# Reshaping a nanobody against a YueH-like protein

The target is a YueH-like family protein from Staphylococcaceae.

Target sequence: MALLINKRFIDEGKTIDVYLFEALNNQIIIAIPDWFWSYQMAMTLDEETCFEAILMQLFVFKEEEEAESIASQLTDWIETYKKEKD

Starting nanobody, numbered sequentially along the chain: AVQLQASGGGFVQPGGSLRLSCAASGFIGSIAMMGWFRQAPGKEREFVSAINFKLDSAYYADSVKGRFTISRDNSKNTVYLQMNSLRAEDTATYYCAAFARVRGSRRGLDRYWGQGTQVTVSS

A model of the two together, with the target as the first chain:
């Protein structure tokens, strides 16, 4: 497992570091240490399913509109990585 | 027109059980997920549970894990929430929600809300 991408966004005035790792069996891991949260999913998910999977995870601790915005951003970074990997 | 019909609320003693149901109608095409949110008076609405229809996976708020189970009827756009070991803090109006995919969008979800059903847990 190797660090693939470190990205940042602003949440409630704070800079949040996001780390993406590729794991075995075509998996990707999203880690956000400031939230004590990580999530593993298959890189074979299409874009809409990737978004929905992430969104459901974020509903646990984010308001609905925030969750949608964050899920959209995470999906963008993942989809960009998939395209650059090819 | 899109409708969400929720039922199954009521008054129950601590430790009791209730089962909520929600039937969606009027949707053409694809519902991505359905689930439950709840709101107690004076508080913000909070997530309870949802199921994604494509992934066939269920998610739960930490406060309800192990006590609540969401399920769906595969032949209908209907979800159920089995609520066991109910506590006073579970008292709220429970809202069924559906998230439908917007045609021509890879990430567009339209949110639809039911009218809500009251769950009251008290001695």
């Amino acid at each position: 497992m190797a660090l693939l991408i470190n990205k940042r966004f602003i949440d409630e005035g704070k800079t949040i570091d996001v780390y993406l790792f590729e794991a075995l069996n075509n998996q990707i891991i999203i880690a956000i240490p400031d939230w004590f949260w990580s999530y593993q999913m298959a890189m074979t998910l299409d874009e809409e399913t990737c978004f929905e999977a992430i969104l459901m995870q974020l509903f646990v601790f984010k308001e609905e509109e925030e969750a949608e915005s964050i899920a959209s951003q995470l999906t963008d970074w993942i989809e960009t990585y998939k395209k650059e990997k090819d | 027109a899109v409708q969400l019909q929720a039922s199954g609320g009521g008054f129950v003693q601590p430790g009791g059980s209730l089962r909520l149901s929600c039937a969606a109608s009027g949707f053409i095409g694809s519902i991505a997920m359905m689930g439950w949110f709840r709101q107690a008076p004076g508080k913000e609405r909070e997530f309870v549970s949802a199921i994604n229809f494509k992934l066939d996976s269920a998610y739960y708020a930490d406060s309800v894990k192990g006590r609540f189970t969401i399920s769906r009827d595969n032949s209908k756009n209907t979800v159920y929430l089995q609520m066991n070991s109910l506590r006073a803090e579970d008292t709220a109006t429970y809202y069924c929600a559906a998230f439908a995919r917007v045609r021509g969008s890879r990430r567009g979800l339209d949110r639809y809300w039911g009218q809500g059903t009251q769950v009251t847990v008290s001695s």

All structures and outcomes here are computed predictions about the interface, not measurements.

## p.Leu55Lys and p.Arg107His

Problem: The binder's CDR2 Leu55 rests against target Thr49 and Ala53. Its CDR3 Arg107 forms salt bridges with target Glu47 and Asp76, hydrogen-bonds to Ser72, and touches Phe51 and Thr75. How would you rate lysine at 55 together with histidine at 107?

Solution: Very harmful, the prediction says. No reliable binding pose emerges, so contacts cannot explain the loss or assign it to either mutation.

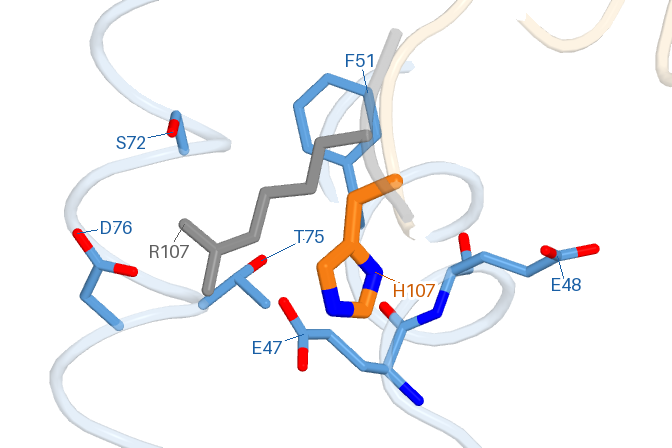
p.Arg107His is laid onto the starting pose, with the old side chain gray, the new one orange, and target residues including Glu47 and Asp76 blue. The close-ups each come from a single predicted structure, whose polar contacts are dashed; some don't hold up in repeat predictions, and the text doesn't count them.

## p.Met33Val

Problem: The binder's CDR1 Met33 lies against target Glu52 and Met56. Is valine harmful or helpful to the complex?

Solution: Harmful, as modelled, so the starting design remains the current lead. Val33 reaches only target Met56, and is probably too small to fill the space against this helix.

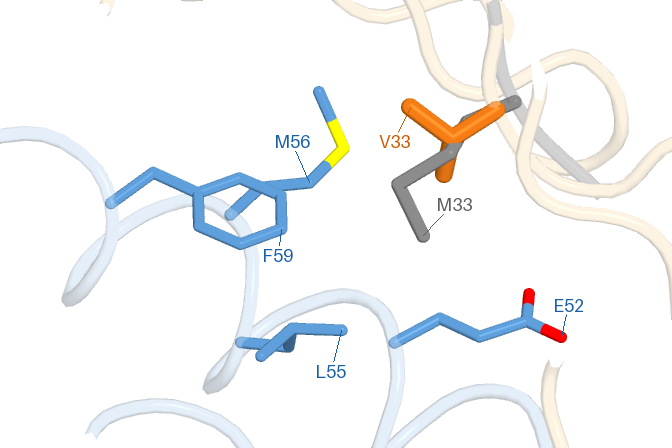
p.Met33Val is shown with target Glu52, Met56 and Phe59.

## p.Arg106Pro

Problem: The binder's CDR3 Arg106 forms a salt bridge with target Glu47. Does a proline variant bind less or more avidly than the current lead?

Solution: About equally avidly, by prediction, and it is not kept. Pro106 touches target Glu47 and Glu48, which may offset the lost charge pair.

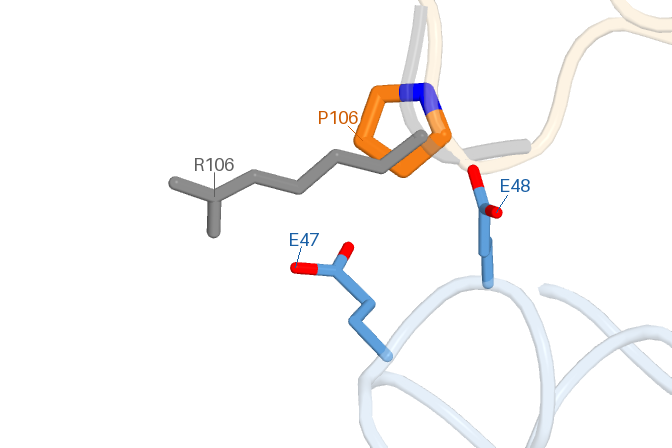
p.Arg106Pro is shown with target Glu47 and Glu48.

## p.Gly108Ser and p.Arg111Tyr

Problem: In the binder's CDR3, Gly108 has no consistent target contact, while Arg111 pairs with target Glu65 and Glu68. Do serine and tyrosine, respectively, make a stronger binder?

Solution: Yes, it is predicted to be stronger, and becomes the current lead. Tyr111 lies against target Glu64 and hydrogen-bonds to its backbone and to Glu68. Ser108 only grazes target Phe51 and Glu68, while binder Leu109 gains a backbone hydrogen bond to that glutamate. The loop may sit more snugly, though neither mutation can be credited alone.

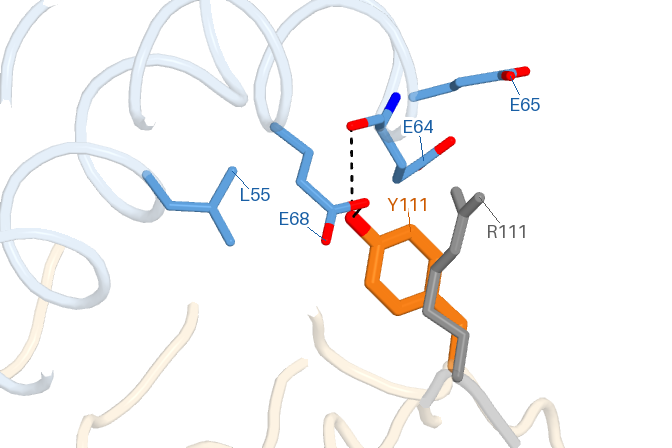
p.Arg111Tyr is shown with target Glu64, Glu65 and Glu68.

## p.Met33Pro and p.Leu55Gln

Problem: Binder Met33 touches target Glu52 and Met56, and binder Leu55 touches target Thr49 and Ala53. Do proline at 33 and glutamine at 55 enhance affinity?

Solution: No, predicted affinity is greatly diminished. Pro33 keeps both contacts, but Gln55 loses target Ala53. Binder Ala32 also leaves target Glu52, and binder Ala50 and Asn52 leave target Met56. Proline may distort CDR1, and polar glutamine may suit the alanine poorly.

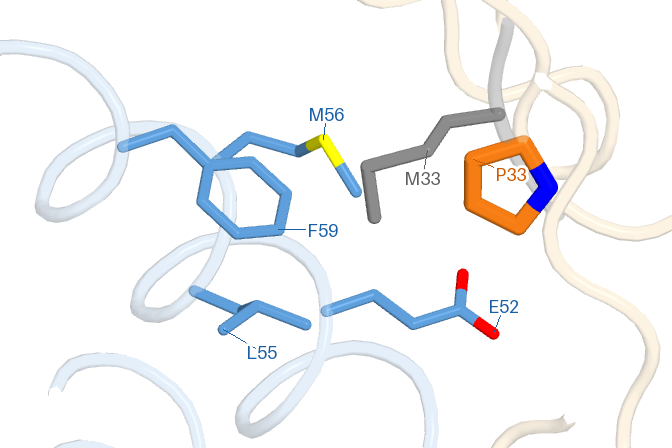
p.Met33Pro is shown with target Glu52 and Met56.

## p.Asn52Ser and p.Leu55Phe

Problem: The binder's CDR2 Asn52 hydrogen-bonds to target Glu52 and touches Met56, while binder Leu55 covers target Thr49 and Ala53. Do serine at 52 and phenylalanine at 55 reduce affinity?

Solution: Yes, computed affinity falls sharply. Ser52 loses the hydrogen bond and scarcely reaches target Met56, while Phe55 keeps leucine's partners. A gap at 52, an awkward ring at 55, or both could be responsible.

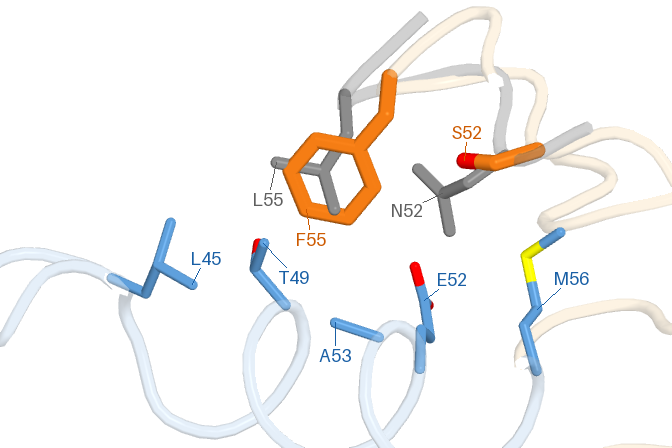
p.Asn52Ser and p.Leu55Phe are shown with target Thr49, Glu52, Ala53 and Met56.

## p.Leu55Phe and p.Ser108Asp

Problem: Binder Leu55 meets target Thr49 and Ala53, and binder Ser108 brushes target Phe51 and Glu68. How would you rate phenylalanine at 55 with aspartate at 108?

Solution: Most likely very harmful, and no dependable pose is predicted. Aspartate might repel target Glu68, and phenylalanine has now appeared in two poor variants, but there are no contacts to settle the cause.

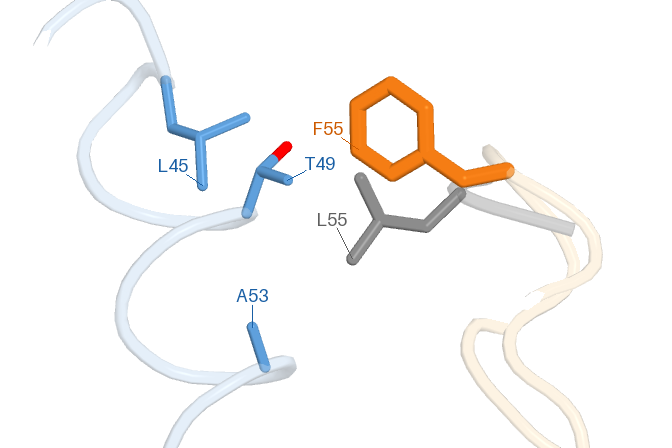
p.Leu55Phe is shown with target Leu45, Thr49 and Ala53.

## p.Arg101Tyr and p.Tyr111Lys

Problem: The binder's CDR3 Arg101 forms salt bridges with target Glu48 and Glu52, and its Tyr111 hydrogen-bonds to target Glu64 and Glu68. Is tyrosine at 101 with lysine at 111 harmful or helpful?

Solution: Harmful, by prediction. Tyr101 touches target Glu48 and Phe51 and hydrogen-bonds to Glu52. Lys111 touches target Glu64 and pairs with Glu68. These contacts apparently fail to repay the loss of the charge at 101, the ring at 111, or both.

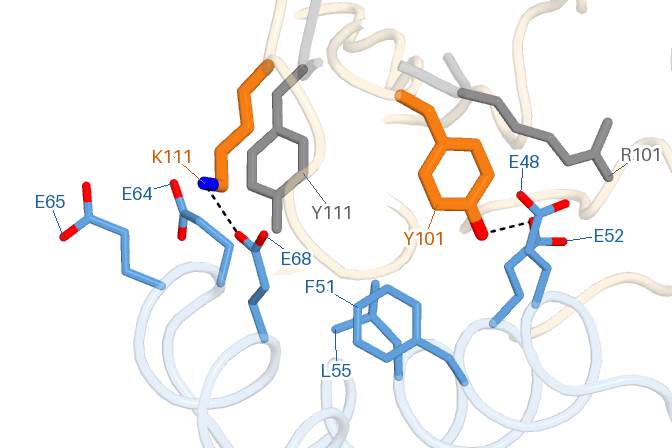
p.Arg101Tyr and p.Tyr111Lys are shown with target Glu48, Glu52, Glu64 and Glu68.

## p.Met33Arg and p.Lys54Arg

Problem: Binder Met33 lies on target Glu52 and Met56. The binder's CDR2 Lys54 pairs with target Asp46 and hydrogen-bonds to Thr49. With arginine at both positions, does the variant bind less or more avidly?

Solution: Far less avidly, as computed, with no trustworthy pose to inspect. Even on an acidic target, a bulky charged group may be unwelcome beside nonpolar Met56.

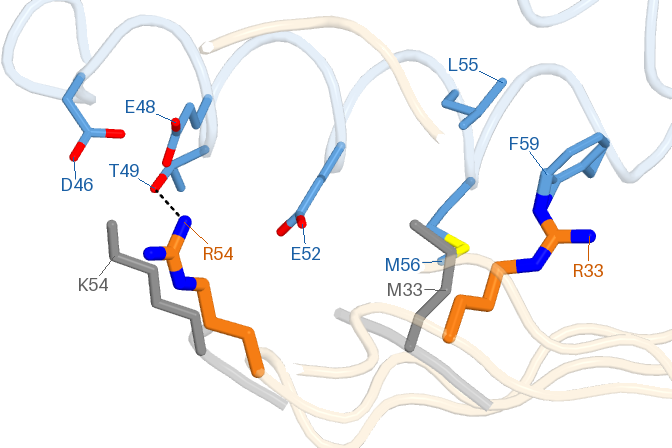
p.Met33Arg and p.Lys54Arg are shown with target Asp46, Thr49, Glu52 and Met56.

## p.Arg107Thr

Problem: Binder Arg107 bridges target Glu47 and Asp76 and lies along Phe51, Ser72 and Thr75. Is the threonine variant a stronger binder?

Solution: No, it is predicted to be equivalent, and arginine stays. Thr107 loses both salt bridges but still touches target Glu47, Phe51 and Thr75 and hydrogen-bonds to Ser72. Fit may matter more than charge here.

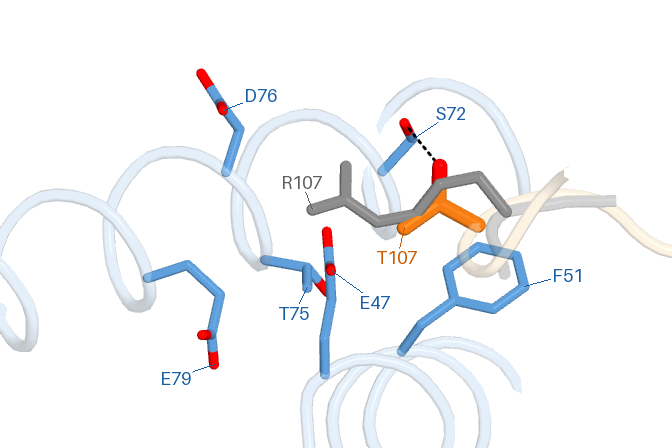
p.Arg107Thr is shown with target Glu47, Phe51, Ser72 and Asp76.

## p.Ile51Val and p.Tyr111Phe

Problem: The binder's CDR2 Ile51 grazes target Met56, and its Tyr111 hydrogen-bonds to target Glu64 and Glu68. Do valine at 51 and phenylalanine at 111 enhance affinity?

Solution: No, modelled affinity is comparable, and the current lead stands. Val51 remains peripheral. Phe111 rests on both glutamates without hydrogen bonds, suggesting that the ring matters more than its hydroxyl.

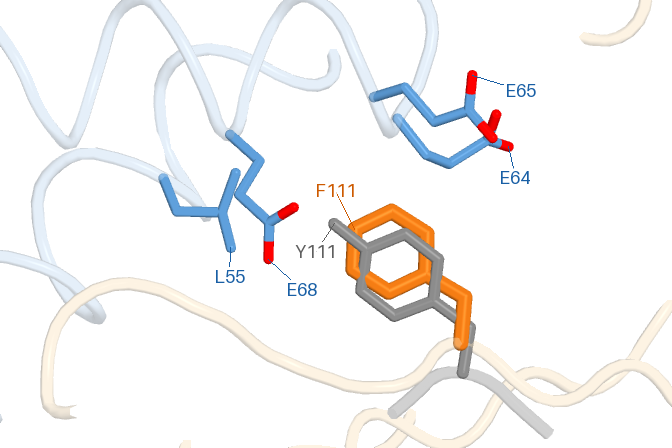
p.Tyr111Phe is shown with target Glu64 and Glu68.

## p.Leu55Trp and p.Leu109Phe

Problem: Binder Leu55 touches target Thr49 and Ala53. The binder's CDR3 Leu109 touches target Phe51 and hydrogen-bonds through its backbone to Glu68. Do tryptophan at 55 and phenylalanine at 109 reduce affinity?

Solution: Yes, predicted affinity decreases. Trp55 only skims target Asp46 and Thr49, while Phe109 keeps the backbone bond and shifts onto the target's Leu55. Binder Ala32, Ala50 and Asn52 lose packing, so the larger rings may push their neighbours off the helix.

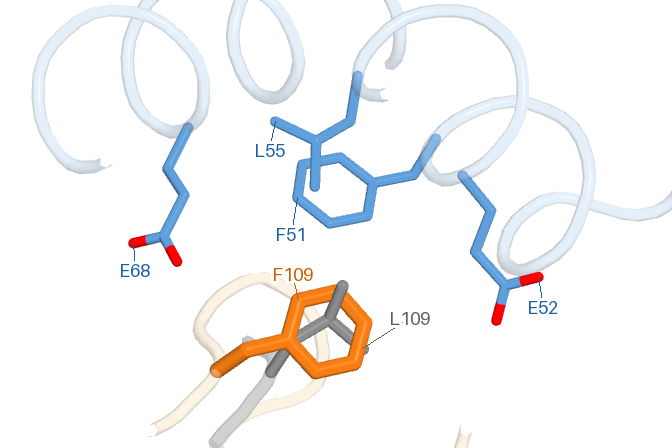
p.Leu109Phe is shown with target Phe51, Leu55 and Glu68.

## p.Asn52Leu

Problem: Binder Asn52 hydrogen-bonds to target Glu52 and touches Met56. How would you rate leucine, similar in size but nonpolar?

Solution: Beneficial, by prediction, and this variant becomes the current lead. Leu52 nestles against target Glu52, Ala53 and Met56. Binder Met33 now reaches target Phe59, and binder Leu55 reaches target Leu45. Broader hydrophobic contact seems worth more than the hydrogen bond.

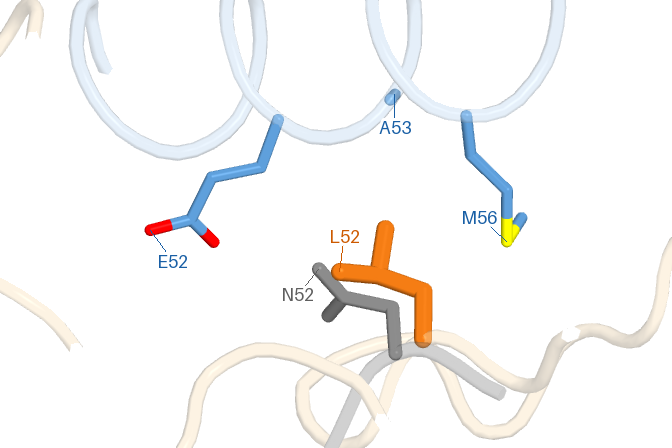
p.Asn52Leu is shown with target Glu52, Ala53 and Met56.

## p.Arg106Pro and p.Arg107Thr

Problem: Binder Arg106 now only brushes target Glu47, Glu48 and Phe51, while binder Arg107 still bridges target Glu47 and Asp76. Proline at 106 and threonine at 107 each look neutral in earlier designs. Is the pair harmful or helpful?

Solution: Very harmful, as modelled. Pro106 and Thr107 make the same contacts as they do singly, but neither offers a salt bridge. The loop may need at least one positive charge near target Glu47, although the changed background could also contribute.

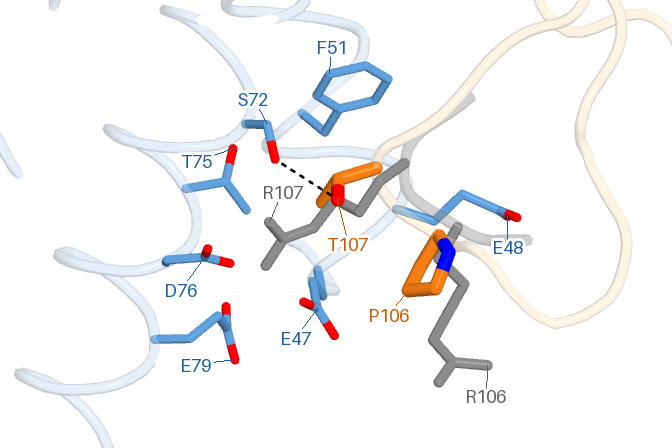
p.Arg106Pro and p.Arg107Thr are shown with target Glu47, Glu48, Ser72 and Asp76.

## p.Met33Ile and p.Lys54Ala

Problem: Binder Met33 touches target Glu52, Met56 and Phe59, and binder Lys54 bonds to target Asp46 and Thr49. With isoleucine at 33 and alanine at 54, does the variant bind less or more avidly?

Solution: More avidly, by prediction, and both mutations enter the current lead. Ile33 rests on target Met56 and Phe59, and Ala54 on target Thr49. The salt bridge disappears, so the contacts do not readily explain the gain. Isoleucine, one carbon larger than valine, may fit the nonpolar patch well, or lysine may be costly to immobilize.

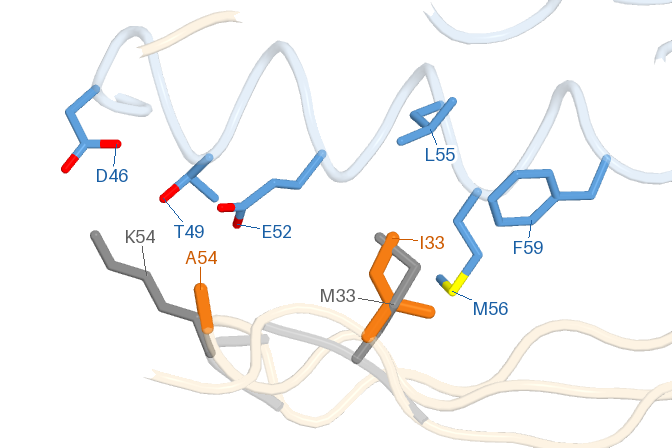
p.Met33Ile and p.Lys54Ala are shown with target Asp46, Thr49, Met56 and Phe59.

## p.Leu109Asp

Problem: Binder Leu109 now lies against the target's Leu55 and hydrogen-bonds through its backbone to target Glu68. Is the aspartate variant a stronger binder?

Solution: No, it is predicted to be much weaker. Asp109 loses both contacts and puts a negative charge near target Glu68. Repulsion probably compounds the loss of hydrophobic contact.

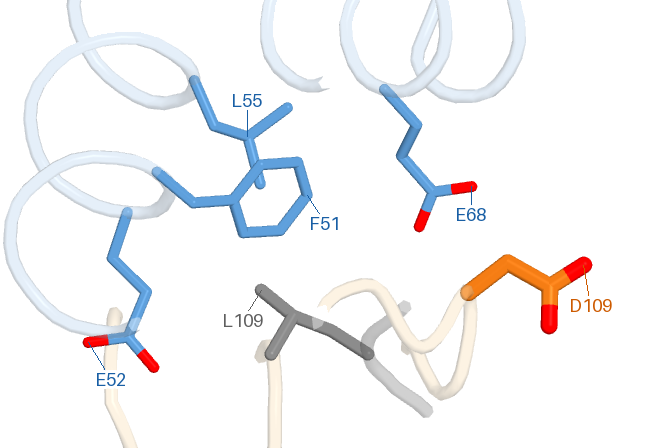
p.Leu109Asp is shown with target Phe51, Leu55 and Glu68.

## p.Ser105Thr and p.Arg107Lys

Problem: The binder's CDR3 Ser105 grazes target Glu48, and its Arg107 bonds to target Glu47, Ser72 and Asp76. Do threonine at 105 and lysine at 107 enhance affinity?

Solution: No, computed affinity is comparable, and neither is kept. Thr105 stays marginal. Lys107 loses the hydrogen bonds to target Ser72 but preserves both salt bridges and most packing, which appears sufficient.

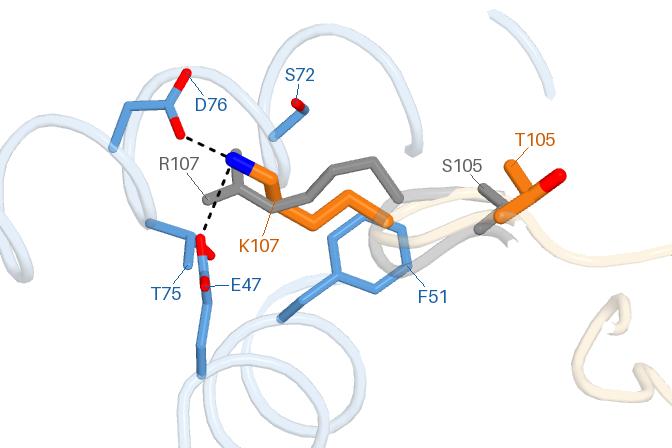
p.Ser105Thr and p.Arg107Lys are shown with target Glu47, Ser72 and Asp76.

## p.Arg106Pro and p.Ser108Ala

Problem: In the current lead, Arg106 pairs with target Glu47 and touches Glu48, while binder Ser108 skims target Phe51 and Glu68. Do proline at 106 and alanine at 108 reduce affinity?

Solution: Yes, modelled affinity decreases. Pro106 touches target Glu47 and Glu48 without the salt bridge, and Ala108 remains peripheral. Binder Ile33 and Phe37 lose target Phe59, hinting at a shifted fit. Since proline alone is neutral in the starting design, the cause could be alanine, the combination or the newer background.

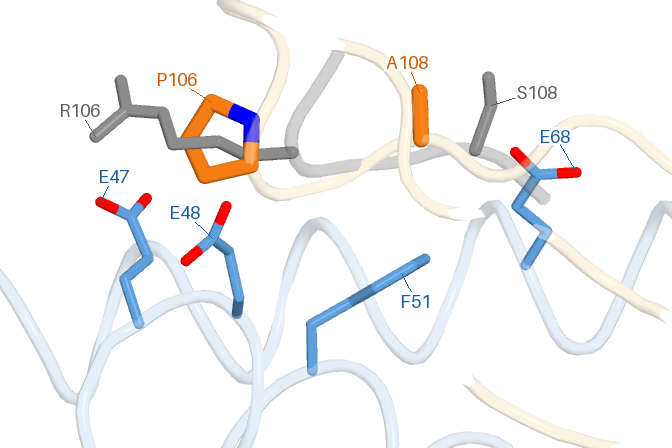
p.Arg106Pro and p.Ser108Ala are shown with target Glu47, Glu48, Phe51 and Glu68.

## What does this target want from a binder?

The best design carries p.Met33Ile, p.Asn52Leu, p.Lys54Ala, p.Gly108Ser and p.Arg111Tyr. It is predicted to bind far better than the start, with a confidently modelled interface.

Final sequence: AVQLQASGGGFVQPGGSLRLSCAASGFIGSIAIMGWFRQAPGKEREFVSAILFALDSAYYADSVKGRFTISRDNSKNTVYLQMNSLRAEDTATYYCAAFARVRGSRRSLDYYWGQGTQVTVSS

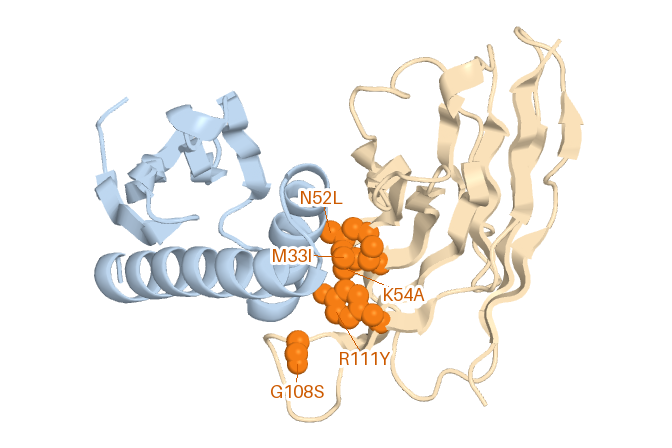
The final complex shows the target in pale blue and the binder in pale orange, with side chains that differ from the start as orange spheres.

The predictions favor medium-sized aliphatic side chains against the target helix bearing Ala53, Leu55, Met56 and Phe59. Binder Ile33, Leu52 and Leu109 supply these, supported by its aromatic Phe37, Phe47, Tyr59 and Phe99, while binder Leu55 covers target Leu45 and Thr49. Among the retained mutations, only Leu52 has its benefit isolated.

Around this patch, they favor positive charges facing acidic residues: binder Arg101 at target Glu48 and Glu52, and apparently at least one basic side chain at binder position 106 or 107, near target Glu47. Yet some salt bridges seem dispensable, since alanine serves at binder position 54 and an aromatic ring at 111.

They disfavor aspartate at binder position 109 and valine at 33. Proline or arginine at 33, and polar or aromatic replacements at 55, also appear only in variants predicted to be weaker, though always alongside another mutation. Finally, they caution against removing both arginines at 106 and 107, even though each looks expendable alone.